Fitting a minibinder to a lactonase family protein

How can a small helical protein cover a surface that is charged in one place and greasy in another? This site on a lactonase family protein from Acidobacteriota poses that problem. Built mostly of loops, it sets a cluster of arginine and lysine beside glycine-rich backbone and a patch of methionine, proline and leucine. Covering the nonpolar groups is generally favorable, but any polar group cut off from water needs a new partner.

All structures and outcomes here are computed predictions, and none comes from an experiment.

Target sequence: MMMREYKPTRRAVLQGIAGAAICAAPMTRAFAAIGDGITFELDREGGWIHSVVRGQRRHSEKADLPSAMVYSSDHQILHVTHGYTSYLGLPAGAISSYRVEPSGRLQRLTTQGLSLTAMSPHHIAVSPDGRSLAVAAAGGRVLNMLSVTEENAAGEVIAVHRKLRGSIPQEFFFDRDGALCVDSHRYAMLEGRLARIGG

Starting binder, 78 residues: MTKKEKEELEEYKEKVRLFMKELKEISKESGETYEEVEEELEEFFKYWYKMYKDDVPLSKEEMKKIFLEIFYEVFSEE

Here is the predicted structure of the unmutated complex.
């Protein structure tokens, strides 16, 4: 397997893993994302997203192979990747976006196939304004940049990168100014492609 | 080989071909050389074997042979 052991940046780890305990139960749970007094738990094997409001599970949403998640707090959107090796017959994973209600209920807005080769997505980041969305996948070791709909949900893939400055991006985060940070370098979309702007 | 097994084999080949065609395109856009991509083939195959070994009526060696043949076929095309 080409998949690296997952090792997010410190900022991405704090945003994506905070609040969840990992236990040795028969069903593996993913780390929760914190948003508006709500935390989320992924059950990859059971195929669930669980919303926990003030310590109590309030909603369970069926979702196949949920693998990574990120919450867009400005818009109350939860993005969840599906760790498929094949989606709709293609060698690719997928991403779903949900509107999060105060009750913890999830309303699925979109499910979008990732690019060919983007199998087993395992890392996702969203910008503070919710308008930039990036996904890394292990199968082809690619980064996808996605468009974002009027409802701030994942849209179509708009750029695919194997390498940025000779490195294959597998971990990243958006800084407070909305730049994508990969391996100490800052990037922004320019003419449909990621371009280094600093670092 | 049964009709079902032949279909599973062809599905494997088709998915590998789609993967290789796209890999060729995006590696070219990323400025990777043929040799740089070729060096990753062993790791790509480890991933493919782990994911498909129970879905294909082939040994690991046969799966790898087909995987590499498709890589070389696709990457030799104009």
């Amino acid at each position: 397997m080409m998949m690296r052991e997952y090792k997010p940046t410190r900022r991405a780890v704090l945003q994506g893993i905070a609040g969840a305990a990992i236990c040795a139960a028969p069903m593996t749970r993913a780390f929760a994302a914190i948003g508006d007094g709500i935390t989320f738990e992924l059950d990859r094997e059971g195929g669930w997203i669980h919303s926990v409001v003030r310590g109590q599970r309030r909603h369970s949403e069926k979702a196949d192979l949920p693998s990574a998640m990120v919450y867009s707090s400005d818009h109350q959107i939860l993005h969840v990747t599906h760790g498929y090796t094949s989606y709709l017959g293609l060698p690719a994973g997928a991403i779903s976006s949900y509107r999060v209600e105060p009750s913890g209920r999830l309303q699925r807005l979109t499910t979008q196939g990732l690019s060919l080769t983007a199998m087993s997505p395992h890392h996702i980041a969203v910008s503070p304004d919710g308008r930039s969305l990036a996904v890394a996948a292990a199968g082809g070791r690619v980064l996808n940049m996605l468009s974002v709909t009027e409802e701030n949900a994942a849209g179509e893939v708009i750029a695919v990168h194997r390498k940025l400055r000779g490195s294959i991006p597998q971990e990243f985060f958006f800084d407070r100014d909305g730049a994508l940070c990969v391996d100490s370098h800052r990037y922004a979309m320019l003419e449909g492609r990621l371009a280094r702007i600093g670092g | 080989m049964t009709k079902k097994e032949k279909e599973e084999l062809e599905e494997y080949k088709e998915k590998v071909r789609l993967f290789m065609k796209e890999l060729k395109e995006i590696s070219k856009e990323s400025g990777e050389t043929y040799e740089e991509v070729e060096e990753e083939l062993e790791e790509f195959f480890k991933y493919w074997y782990k994911m498909y070994k129970d879905d294909v009526p082939l040994s690991k060696e046969e799966m790898k042979k087909i995987f590499l043949e498709i890589f070389y076929e696709v990457f030799s095309e104009e």

The binder meets the site with two helices and their connecting loop. Its Glu29, Glu32 and Glu40 face the target's basic cluster of Arg162, Lys163 and Arg193, while its Phe19, Tyr47 and Trp48 gather around target Met119. Each step mutates the parent sequence, meaning the best design so far, and is judged against it.

Step 1 combines S27T, S30N and E40Y, which seem to hurt predicted binding. On the first helix, Asn30 keeps serine's hydrogen bond to the backbone of target Arg162 and adds bonds to target Val160 and Arg193, while Thr27 finds no lasting partner. On the second, Tyr40 lies against target Gly140 and Arg162 but gives up glutamate's salt bridge to that arginine. The binder shifts, and its Phe19 leaves target Met119. The new contacts apparently fail to repay these losses, and the parent stays.

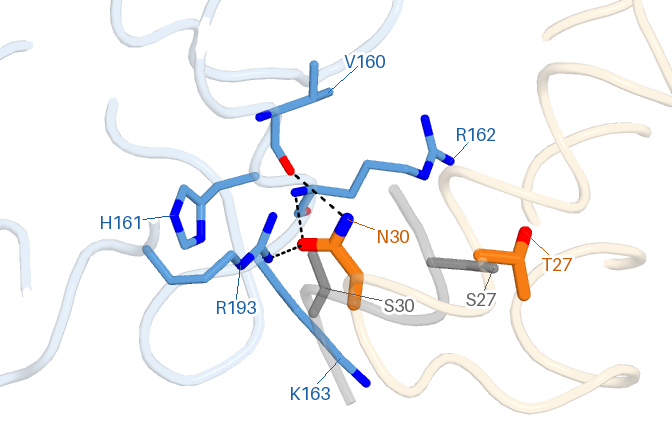
S30N and S27T near target Val160, His161, Arg162, Lys163 and Arg193, with old side chains gray, new ones orange and target residues blue. Dashes in these pictures mark polar contacts in a single prediction; only those that persist from model to model count as bonds in the text.

In step 2, swapping in F19M and K50Y is predicted to leave a far weaker binder. In the parent, Phe19 on the first helix rests against target Thr117, Met119 and Gly140, whereas Lys50 has no stable contact. The variant cannot be placed reliably on the target. Loss of the ring is the natural suspect, but this pair cannot isolate it.

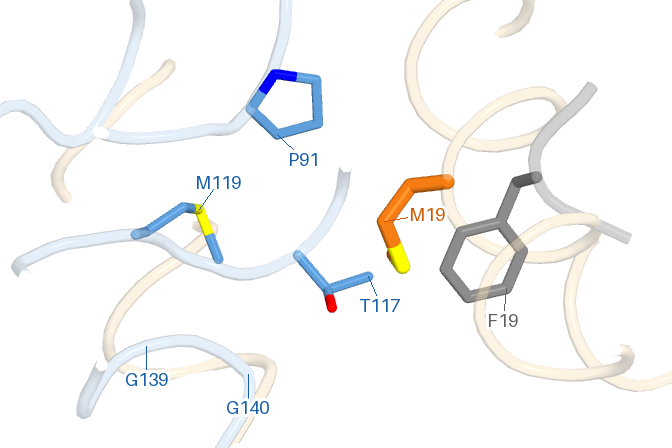
F19M beside target Pro91, Thr117, Met119 and Gly140.

Step 3, I26V with E40D, is likely a wash in predicted binding. The smaller Val26 on the first helix still touches target Val160 and Arg162 but no longer Thr117. Asp40 keeps the salt bridge to target Arg162 and also pairs with Arg141. The mutations could each be neutral or could cancel, and neither is carried forward.

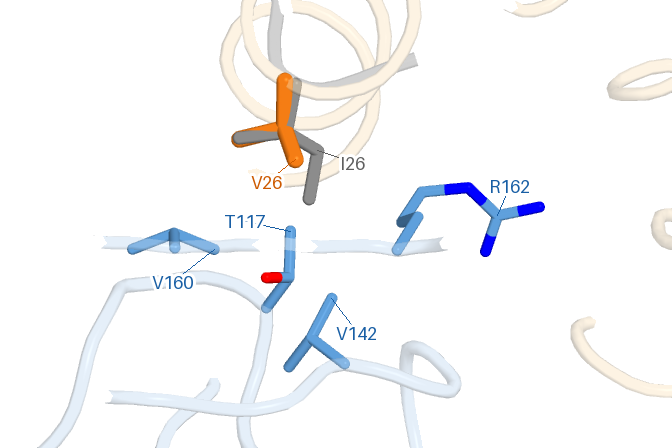
I26V among target Thr117, Val142, Val160 and Arg162.

Step 4 introduces S30L, E32D and Y47L, and the variant's modelled engagement with the target likely fades sharply. No dependable bound arrangement emerges. Leucine cannot reproduce the hydroxyl hydrogen bonds from Ser30 to target Arg162 or from Tyr47 to target Ser120, and aspartate shortens the loop residue that pairs with target Arg162 and Lys163. Any of these could contribute.

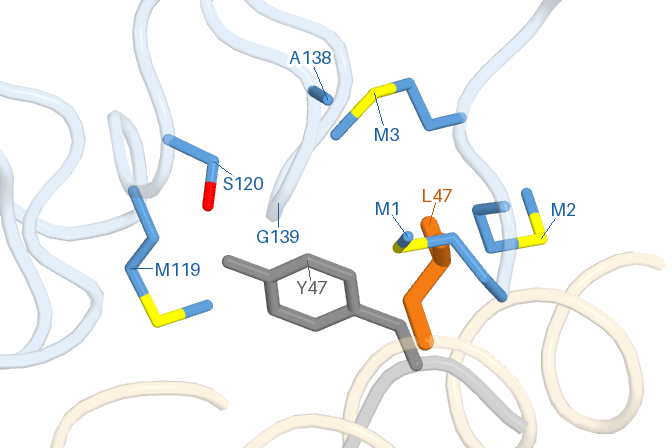
Y47L, overlaid on the parent's pose, near target Met119, Ser120, Ala138 and Gly139.

In step 5, predicted engagement by the variant carrying E40Y, E43M and F44M wanes severely. These mutations strip two negative charges from the second helix, including the partner of target Arg162, and remove the ring covering target Gly140. Poorer charge matching is a plausible cause, though the variant's position is too uncertain to show new contacts.

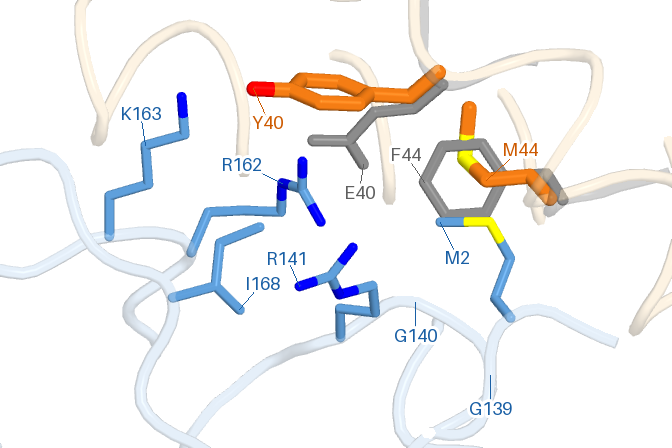
E40Y and F44M, overlaid on the parent's pose, near target Gly140, Arg141, Arg162 and Lys163.

With E29N, S30T and E43D in step 6, computed binding comes out weaker than for the parent sequence. Neutral Asn29 only grazes target Arg193, where glutamate forms a salt bridge. Thr30 leans on target His161 and Arg162 without serine's hydrogen bond, and position 43 has no regular partner before or after. Binder Tyr47 also loses hold of target Met119 and Ser120, so the cost may be spread across the interface.

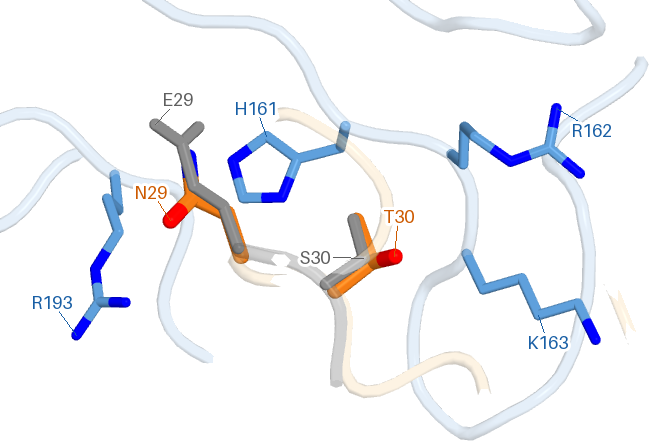
S30T and E29N beside target His161, Arg162, Lys163 and Arg193.

Step 7 brings E32N, E40Q and K46Y, which seem to hurt predicted binding badly. The complex has no trustworthy arrangement. In the parent, Lys46 makes no steady contact, but Glu32 and Glu40 both pair with target Arg162. Amides can hydrogen bond yet carry no charge, which suggests that polarity alone is insufficient here.

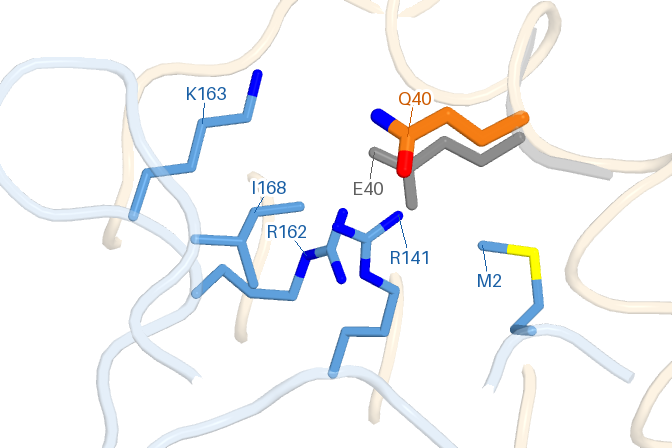
E40Q, overlaid on the parent's pose, near target Arg141, Arg162 and Lys163.

In step 8, swapping in E14I and E43D is expected to give a stronger binder. Asp43 on the second helix forms a salt bridge with target Arg141, which the longer glutamate does not hold. Position 14 has no consistent target contact either way. The new charge pair is the visible explanation, although an indirect effect of Ile14 remains possible. This variant becomes the parent sequence.

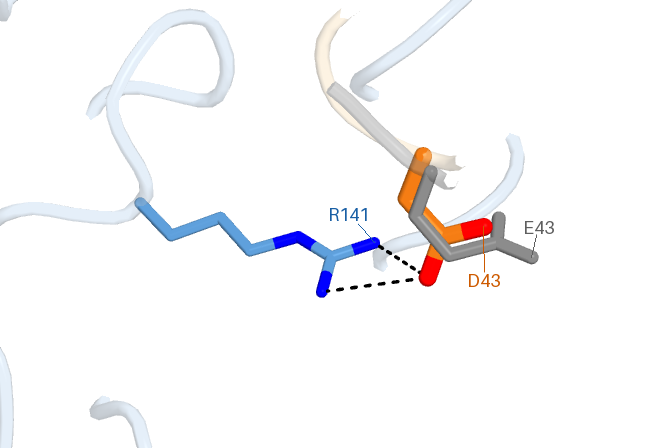
E43D beside target Arg141, with the earlier binder overlaid on the new pose.

Step 9, F19M alone, is likely a major setback for predicted affinity. The parent's Phe19 spans target Thr117, Met119, Gly139 and Gly140, and with methionine the binder again finds no convincing placement. This time the mutation is isolated. A broad, rigid ring probably covers these loops in a way that a flexible chain cannot, even though both are hydrophobic.

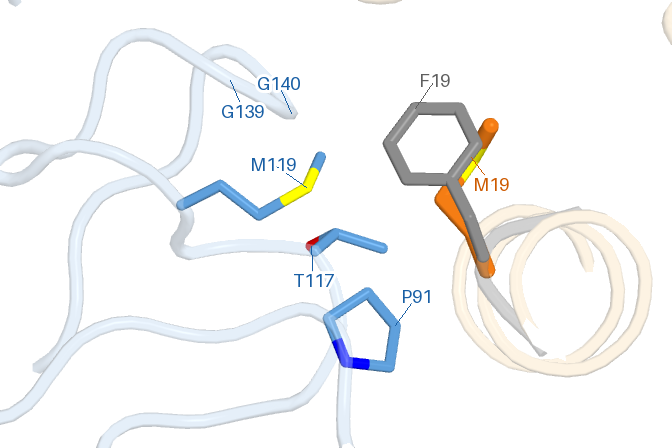
F19M among target Thr117, Met119, Gly139 and Gly140.

Step 10 makes I26V by itself, and modelled engagement likely intensifies. As in step 3, valine stays against target Val160 and Arg162 and releases Thr117. The contacts do not explain the gain, though a smaller branched side chain may fit more easily. Val26 joins the parent sequence.

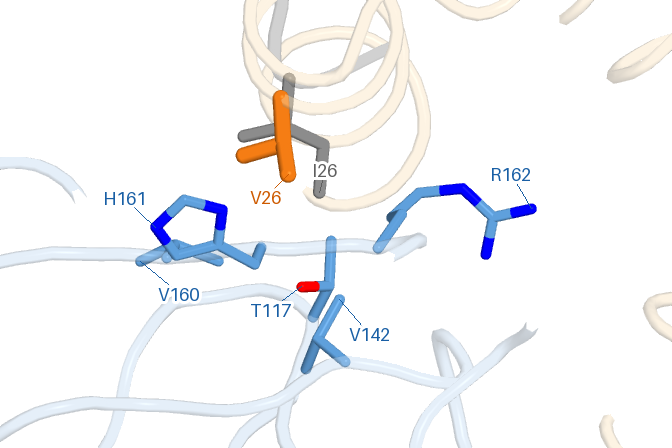
I26V near target Thr117, Val160, His161 and Arg162.

In step 11, predicted engagement by the S27T variant persists essentially unchanged. Threonine, with its extra methyl group, settles against target Arg162, which serine only brushes. Meanwhile binder Leu23 and Glu32 lose their packing on that arginine, and binder Glu40 loses a salt bridge to target Lys163. The trade appears even, and Ser27 stays.

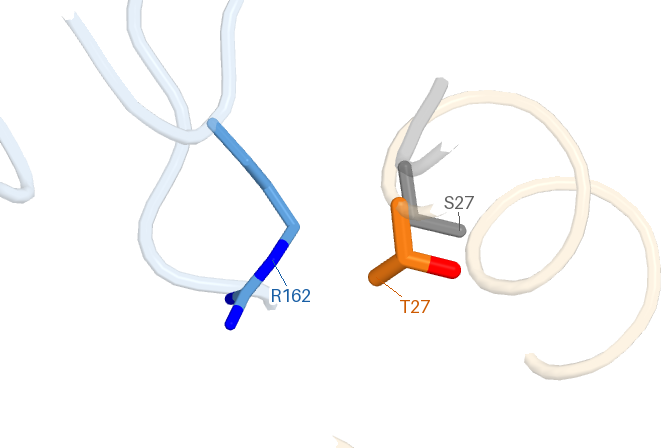
S27T beside target Arg162.

With E40D in step 12, computed binding comes out far weaker than for the parent. Glu40 here reaches target Arg141, Arg162 and Lys163, while the shorter aspartate holds only the arginines. Binder Tyr52 also loses its hydrogen bond to the backbone of target Thr85. Reach probably matters, but the Lys163 pairing is unlikely to be the whole story, since step 11 loses it at no net cost. In hindsight, E40D may mask the benefit of I26V in step 3, though that parent differs.

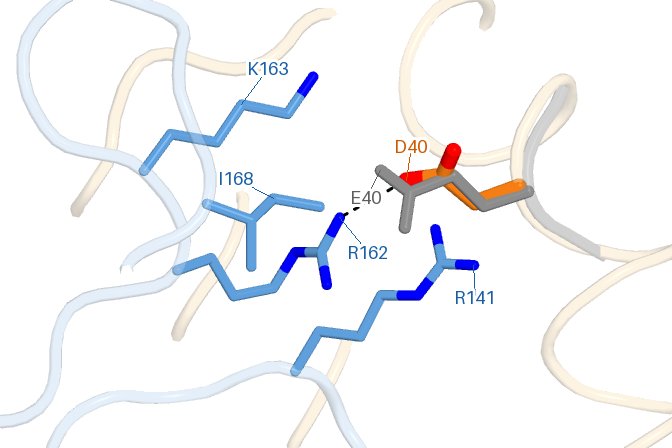
E40D among target Arg141, Arg162, Lys163 and Ile168.

Step 13 changes the second helix with F44H, M51G and Y52F, which together seem to help predicted binding. His44 covers target Gly140 as phenylalanine does, and its polar ring adds hydrogen bonds to target Arg162 and the Gly139 backbone. Gly51 replaces methionine's packing on target Thr85 with a backbone hydrogen bond. Phe52 gives up tyrosine's bond to Thr85 and nestles against target Ser86, Gly89, Leu90 and Pro91, a largely nonpolar stretch suited to a plain ring. The credit cannot be divided, and all three mutations enter the parent sequence.

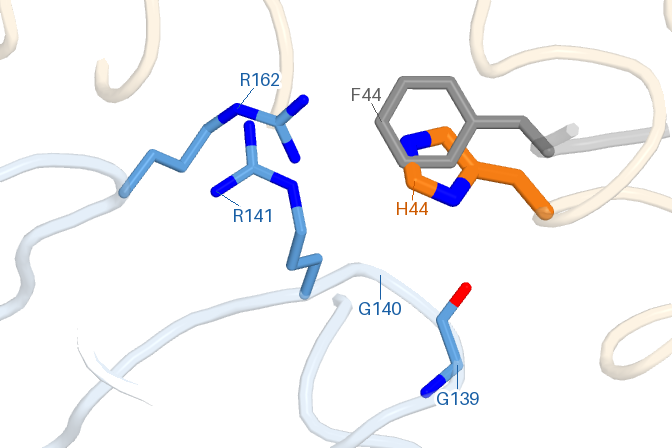
F44H near target Gly139, Gly140, Arg141 and Arg162.

In step 14, swapping in E22I, E32D and G51T is predicted to weaken binding greatly. The variant has no well-defined bound position, so only the parent offers clues. Its Glu22 lies along target Leu116 and Thr117, its Glu32 pairs with target Arg141 and Arg162, and its Gly51 brings the backbone close to target Thr85. Branching at 22 or 51, or shorter reach at 32, could each disturb the fit.

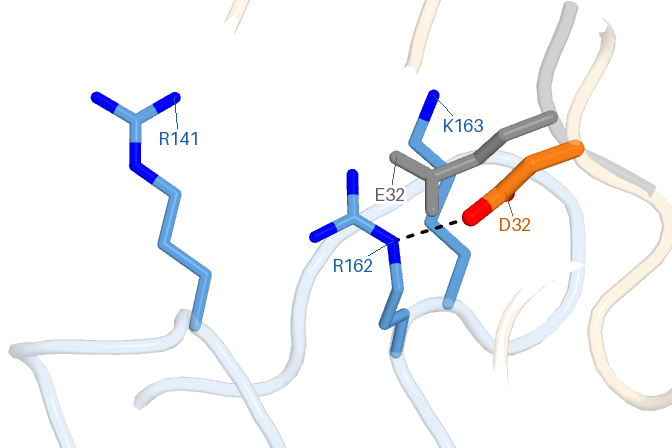
E32D beside target Arg141, Arg162 and Lys163.

Step 15, combining E29F, D43N and F52K, is likely a large setback in predicted binding. Phe29 touches target Arg193 but cannot form glutamate's salt bridge. Lys52 abandons the patch around target Leu90 and merely skims Thr85, and binder Tyr47 slips off target Thr85 and Met119. Asn43 gains a hydrogen bond to the backbone of target Ala138, which Asp43 hardly reaches, but this is apparently too little compensation. The parent stays.

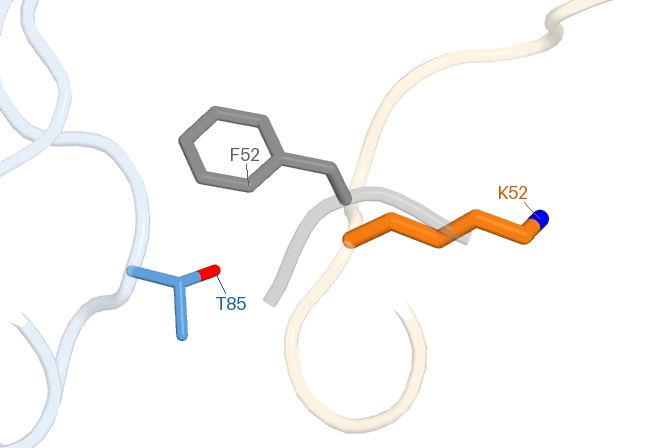
F52K beside target Thr85, with the parent overlaid on the variant's pose.

The best design is therefore the one from step 13. It carries E14I, I26V, E43D, F44H, M51G and Y52F, and is predicted to bind far better than the start, with a confidently modelled interface.

Final sequence: MTKKEKEELEEYKIKVRLFMKELKEVSKESGETYEEVEEELEDHFKYWYKGFKDDVPLSKEEMKKIFLEIFYEVFSEE

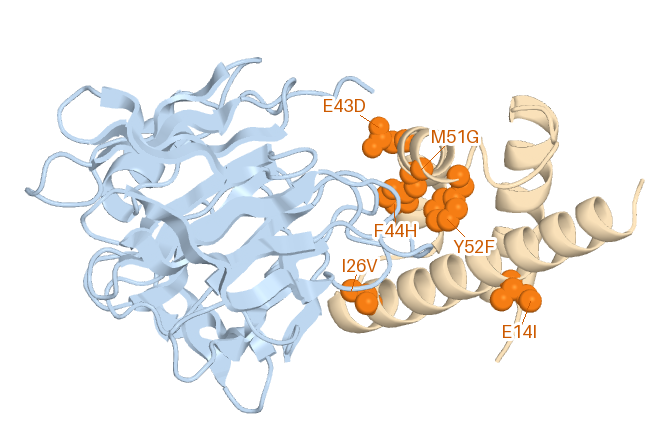
The final complex, with the target pale blue, the binder pale orange and side chains that differ from the start as orange spheres.

Against the target's Arg141, Arg162, Lys163 and Arg193, the predictions favor glutamates at binder positions 29, 32 and 40, with the clearest evidence at 40. Nearby they favor a compact valine at 26 and retain a serine at 30 that bonds to the target backbone. Aspartate at 43 is less certain, since its salt bridge does not persist in the final design.

Over the target's loops, the predictions favor rings: binder Phe19, Tyr47 and Trp48 around target Met119 and, as a set, histidine at 44, glycine at 51 and phenylalanine at 52. They argue most directly against replacing the ring at 19 with methionine or shortening the acid at 40. From combined mutations, they also discourage neutralizing the interface glutamates, shortening 32, enlarging 30 or putting a charge at 52.